Editing a nanobody against a PPC domain-containing protein from Thermotogae

The target, a PPC domain-containing protein from Thermotogae (possibly one domain of it): MIYREDERILFIRMDDGENFVENLEKVLREAGVTSGVIISGVGMLRDLEIGWFNVEKMVYEKEQISVPHELVSISGNISLLEGNPFPHMHVSHAGPSRALSGGHLFSGIVCNTVELFILKAPLLELKRVASKGFKALE

The starting nanobody: QVQLVESGGALVQPGGSLRLSCAASGFTVSNRAVRWYRQAPGKEREWVAGMPGIGGITSYEDSVKGRFTISRDDARNTVYLQMNSLKPEDTAVYYCNVLLRGHYWGQGTQVTVSS

Every structure and binding change here is computed by a model rather than measured. Residues are numbered sequentially along each chain, not by an antibody scheme.

The site combines a helix end and the loop after it (target R29 to T34), an acidic stretch (E5 to E7) and the turn around G83. At the start, the binder's CDR1 sets A33 against target G32, while R35 forms a salt bridge with target E5 and a hydrogen bond to the backbone of A31. Framework W47 rests on target E30. In CDR2, I57 and S59 hydrogen-bond to the target backbone at G83 and R29 respectively, and in CDR3, L99 lies against target E5 and D6. Each mutant is made from the current lead, initially this starting design, and compared with it.

1. For the S59F mutant, we'd expect binding to be far stronger than the starting design's. This CDR2 position gives up its hydrogen bond to target R29, but the new ring spreads across R29, G32, T34 and P85. The pose shifts: binder A33 and I57 leave target G32 and G83, while binder P52 settles on G32 and binder I54 reaches target P122 and L123. Burying a broad nonpolar face probably more than repays the lost hydrogen bonds. S59F is carried forward.

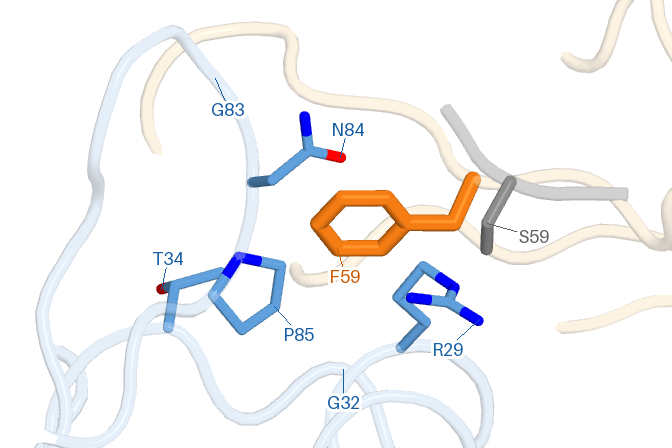
S59F beside target R29, G32, T34 and P85, with the old side chain gray, the new one orange and target residues blue. In every panel, a dashed line is a polar contact in that particular model; the text goes by what most predictions agree on, which may be fewer bonds.

2. F59N yields a binder predicted to grip the target far less firmly than the current lead. The model cannot place it reliably, so there are no new contacts to read. A small polar amide presumably cannot replace the ring's packing across target R29, G32, T34 and P85.

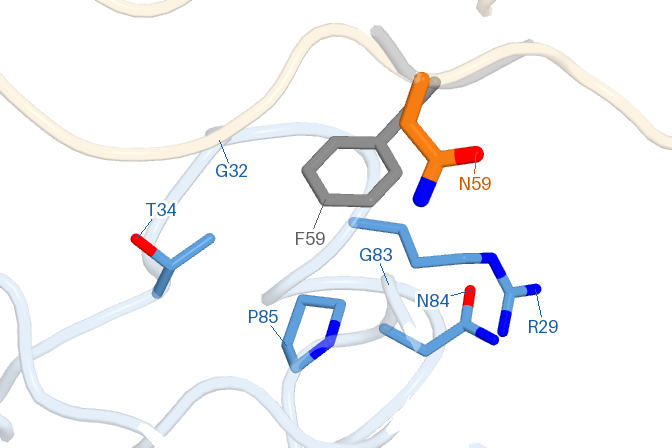
F59N with target R29, G32, T34 and P85.

3. With P52M, the binder's modelled hold on the target is looser. The CDR2 proline lies against target G32 and T34, whereas methionine keeps only T34, and binder I54 comes off target P122. The compact, rigid proline may both fit this spot and shape the loop that presents I54, and it stays.

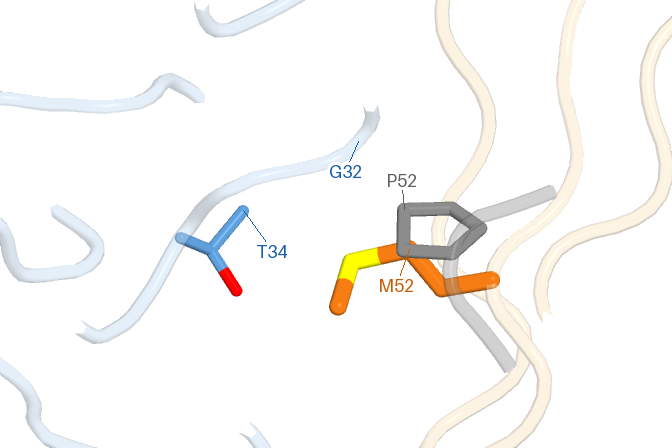
P52M with target G32 and T34.

4. The computed consequence of R35Y for complex formation is a large loss. The CDR1 arginine links two parts of the target, pairing with E5 and hydrogen-bonding to the backbone of A31, although it sits near the like charge of K120. With tyrosine, no dependable binding geometry emerges. A neutral ring cannot make the salt bridge, which is a likely cause.

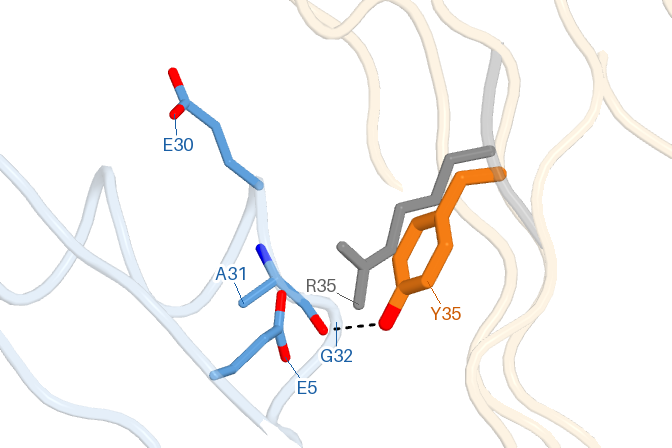
R35Y with target E5, E30, A31 and G32.

5. It would seem that L99H leaves predicted affinity much lower. The CDR3 leucine rests against target E5 and D6, and the histidine mutant has no trustworthy pose. Although those neighbours are acidic, the contact may depend on a close fit to their carbon atoms, which a flat, polar ring would not reproduce.

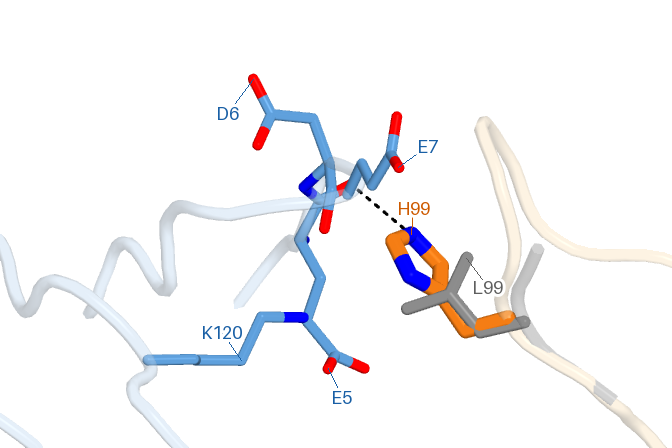
L99H with target E5, D6, E7 and K120.

6. For R101N, we'd expect binding on par with the current lead's. This CDR3 arginine only grazes target E7, and asparagine makes no lasting contact. Despite the opposite charges, the pair apparently contributes little. The edit is not kept.

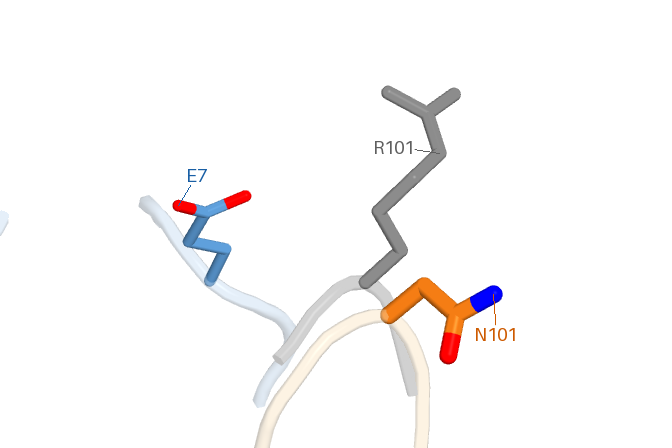
R101N with target E7.

7. R35V gives a binder with a much weaker predicted grip. Its placement on the target is uncertain, but valine is short and uncharged, so it can supply neither the salt bridge to target E5 nor the side-chain hydrogen bond to A31. A small hydrophobic residue seems no more able to stand in for arginine than an aromatic one.

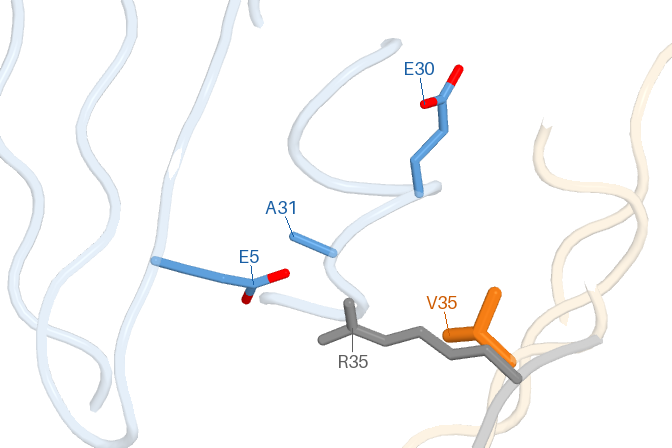
R35V laid onto the earlier design's pose, with target E5, E30 and A31.

8. I57V tightens the binder's modelled hold. The CDR2 isoleucine leans on target L80, while valine, one carbon smaller, just brushes L80 and T34. The contacts do not explain the gain, though a smaller side chain might sit more comfortably in the shifted pose. The current lead now carries S59F and I57V.

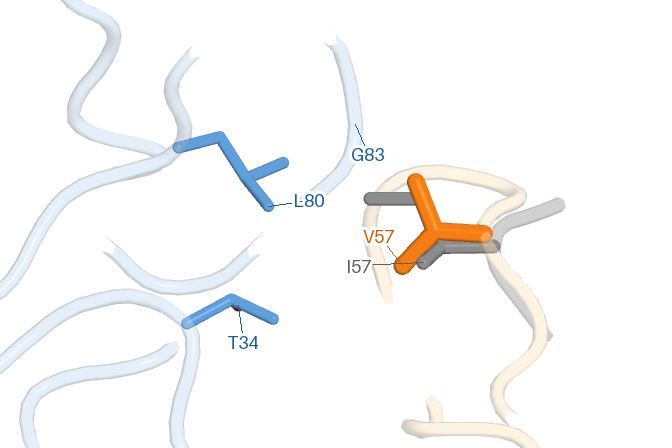
I57V with target T34, L80 and G83.

9. L99Y brings a large computed loss in complex formation. In place of leucine's fit against target E5 and D6, the model finds no convincing arrangement of the two proteins. Tyrosine may be too bulky here or, like histidine, simply unsuited in shape.

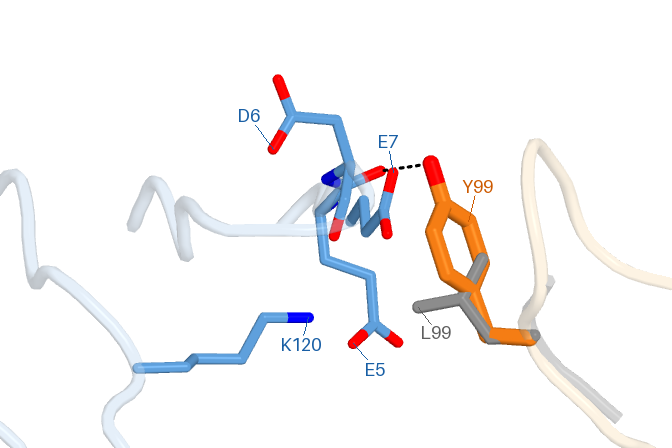
L99Y with target E5, D6, E7 and K120.

10. I54V appears to leave predicted affinity about where it was. The CDR2 isoleucine contacts target L123 and E125, and valine contacts P122 and E125. One small nonpolar contact seems to substitute for another, suggesting some latitude here. The current lead keeps I54.

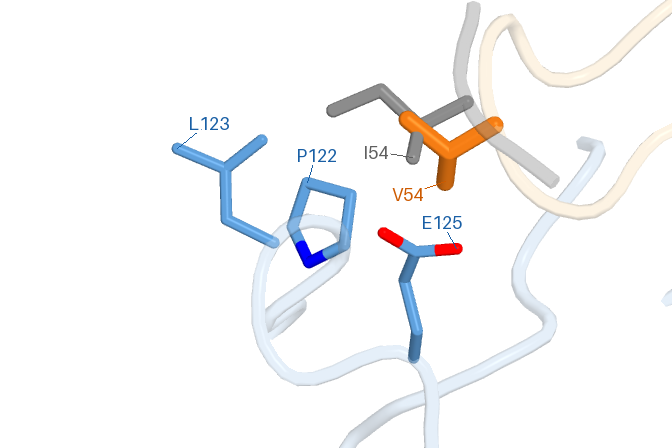
I54V with target P122, L123 and E125.

11. For F59Y, we'd expect binding to be far weaker than the current lead's. Tyrosine still meets target R29 and P85 and adds a hydrogen bond to N84, but it loses G32 and T34. Binder V57 gains packing and a backbone hydrogen bond with target G83, while binder H103 leaves target E5 and binder R35 is no longer near target K120. The hydroxyl probably draws the ring away from G32 and T34, at a cost the new hydrogen bonds do not cover.

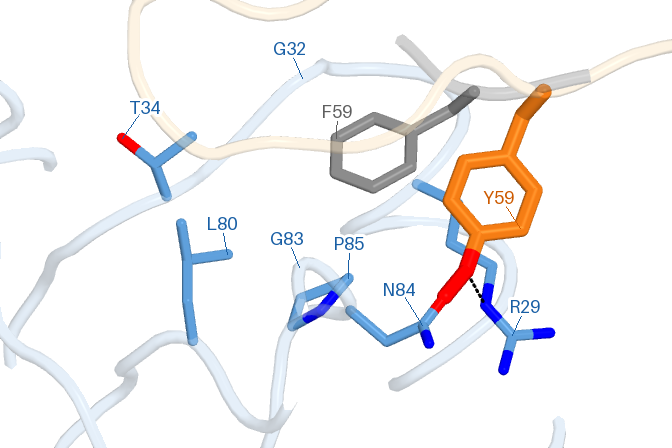
F59Y with target R29, G32, T34, N84 and P85.

12. L99I yields a binder predicted to hold on far less firmly. Isoleucine touches target E5 and D6 just as leucine does. Elsewhere, binder P52 gains contact with target T34 and binder H103 loses target E5. These modest differences hardly account for so large a drop, but moving the branch next to the backbone may disturb how CDR3 sits.

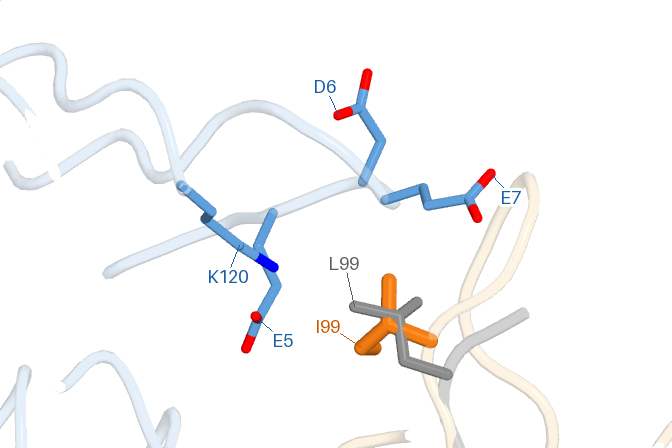
L99I with target E5, D6, E7 and K120.

13. With R35H, the modelled hold is much looser. The mutant cannot be positioned with any certainty. Histidine can donate a hydrogen bond, but it is shorter than arginine and mostly uncharged at neutral pH, so it probably cannot span target E5 and the backbone of A31.

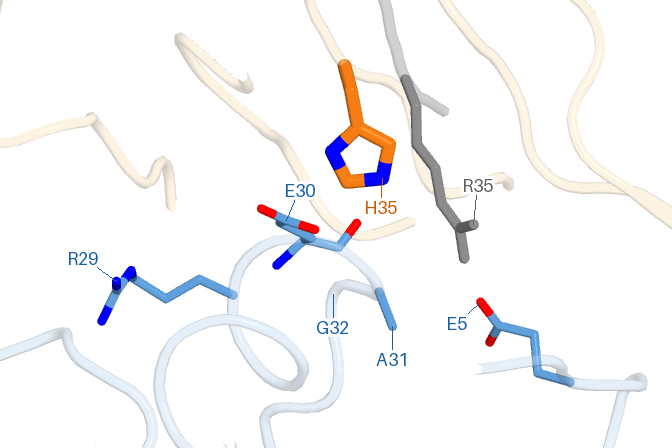
R35H with target E5, R29, E30, A31 and G32.

14. For complex formation, A33D is a computed gain. In the current lead this CDR1 alanine has no persistent contact, and aspartate only skims target A31. Meanwhile, binder R35 adds a hydrogen bond to the backbone of target E30, and binder P52 and V57 pack against target T34 and G83 respectively. The benefit therefore looks indirect, perhaps because the carboxylate helps orient R35. A33D joins S59F and I57V in the current lead.

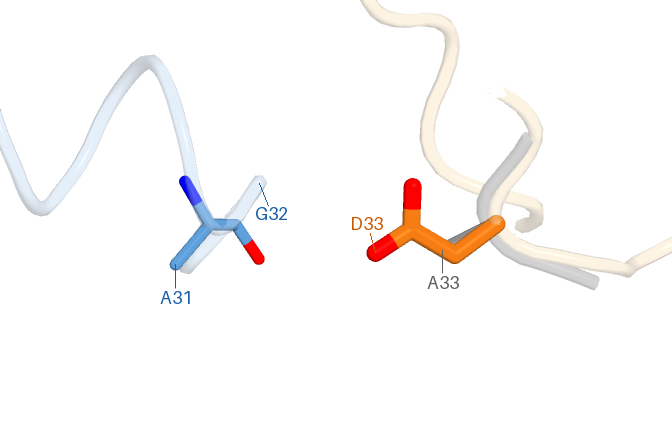
A33D with target A31 and G32.

15. It would seem that R35M leaves predicted affinity far lower. Arginine now ties target E5 to the backbone of both E30 and A31, whereas the methionine mutant finds no reliable pose. Methionine has much of arginine's length and flexibility, which points to the charged, hydrogen-bonding tip as the part that matters.

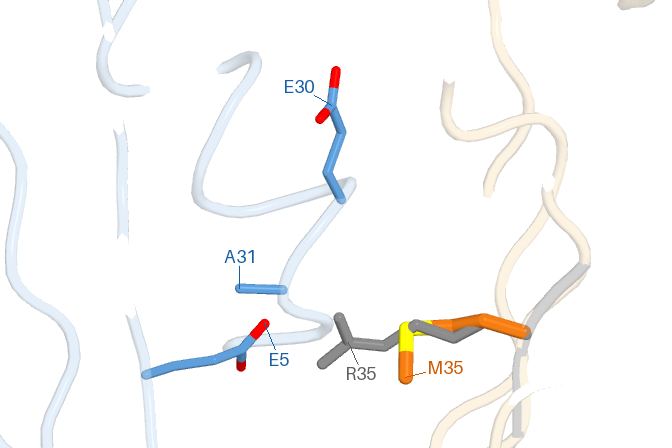
R35M laid onto the earlier design's pose, with target E5, E30 and A31.

16. For F59S, which restores the starting residue, we'd expect much weaker binding than the current lead's. Phenylalanine covers target R29, G32 and P85, while serine reaches only R29. Binder V57 picks up the backbone hydrogen bond with target G83, but binder W47, P52 and I54 lose target R29, T34 and P122 respectively. Even with the later edits present, the ring seems to support the packing around it.

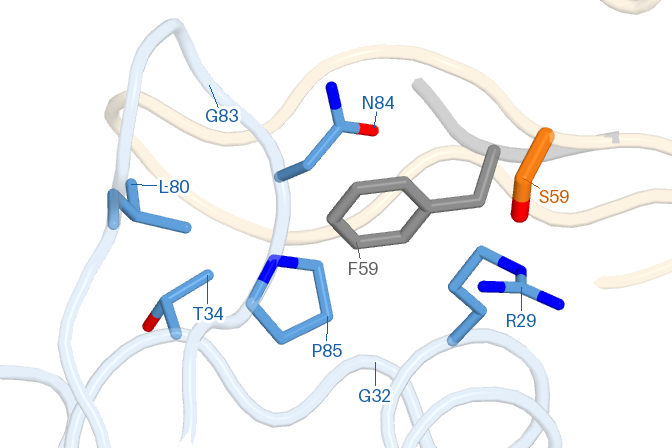
F59S with target R29, G32, G83 and P85.

The best design overall carries A33D, I57V and S59F: QVQLVESGGALVQPGGSLRLSCAASGFTVSNRDVRWYRQAPGKEREWVAGMPGIGGVTFYEDSVKGRFTISRDDARNTVYLQMNSLKPEDTAVYYCNVLLRGHYWGQGTQVTVSS

It is predicted to bind far more strongly than the starting nanobody, and its interface is modelled with confidence.

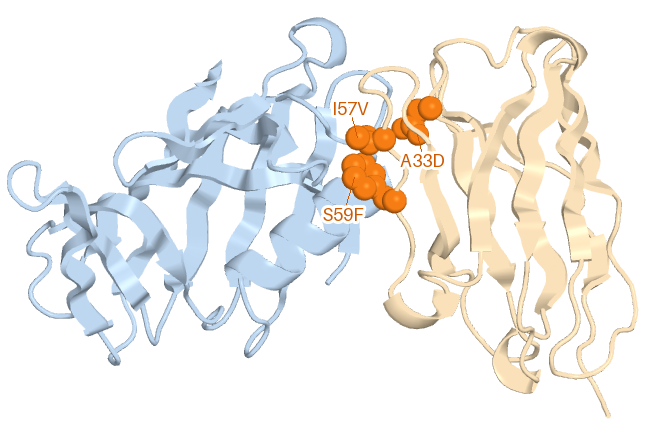
The final complex, with the target pale blue, the binder pale orange and the side chains changed by A33D, I57V and S59F as orange spheres.

The predictions favor an interface carried by binder positions 35, 59 and 99. At 35 they favor arginine, whose tip pairs with target E5 and hydrogen-bonds to the helix end at E30 and A31; tyrosine, valine, histidine and methionine all fall far short. At 59 they favor a plain aromatic ring over target R29, G32 and P85, and disfavor both small polar residues and tyrosine's extra hydroxyl. At 99 they favor leucine against target E5 to E7, where the rings tried and even the isomer isoleucine are costly.

Around that core, binder W47 rests on target R29 and E30, and binder H103 on target E5, though neither was edited. The predictions prefer aspartate to alanine at binder position 33, proline to methionine at 52 and valine to isoleucine at 57, and they tolerate valine at 54 and asparagine at 101. They argue against trading the packing around F59 for hydrogen bonds to target G83 or N84, and against assuming that a conservative edit in the core is harmless.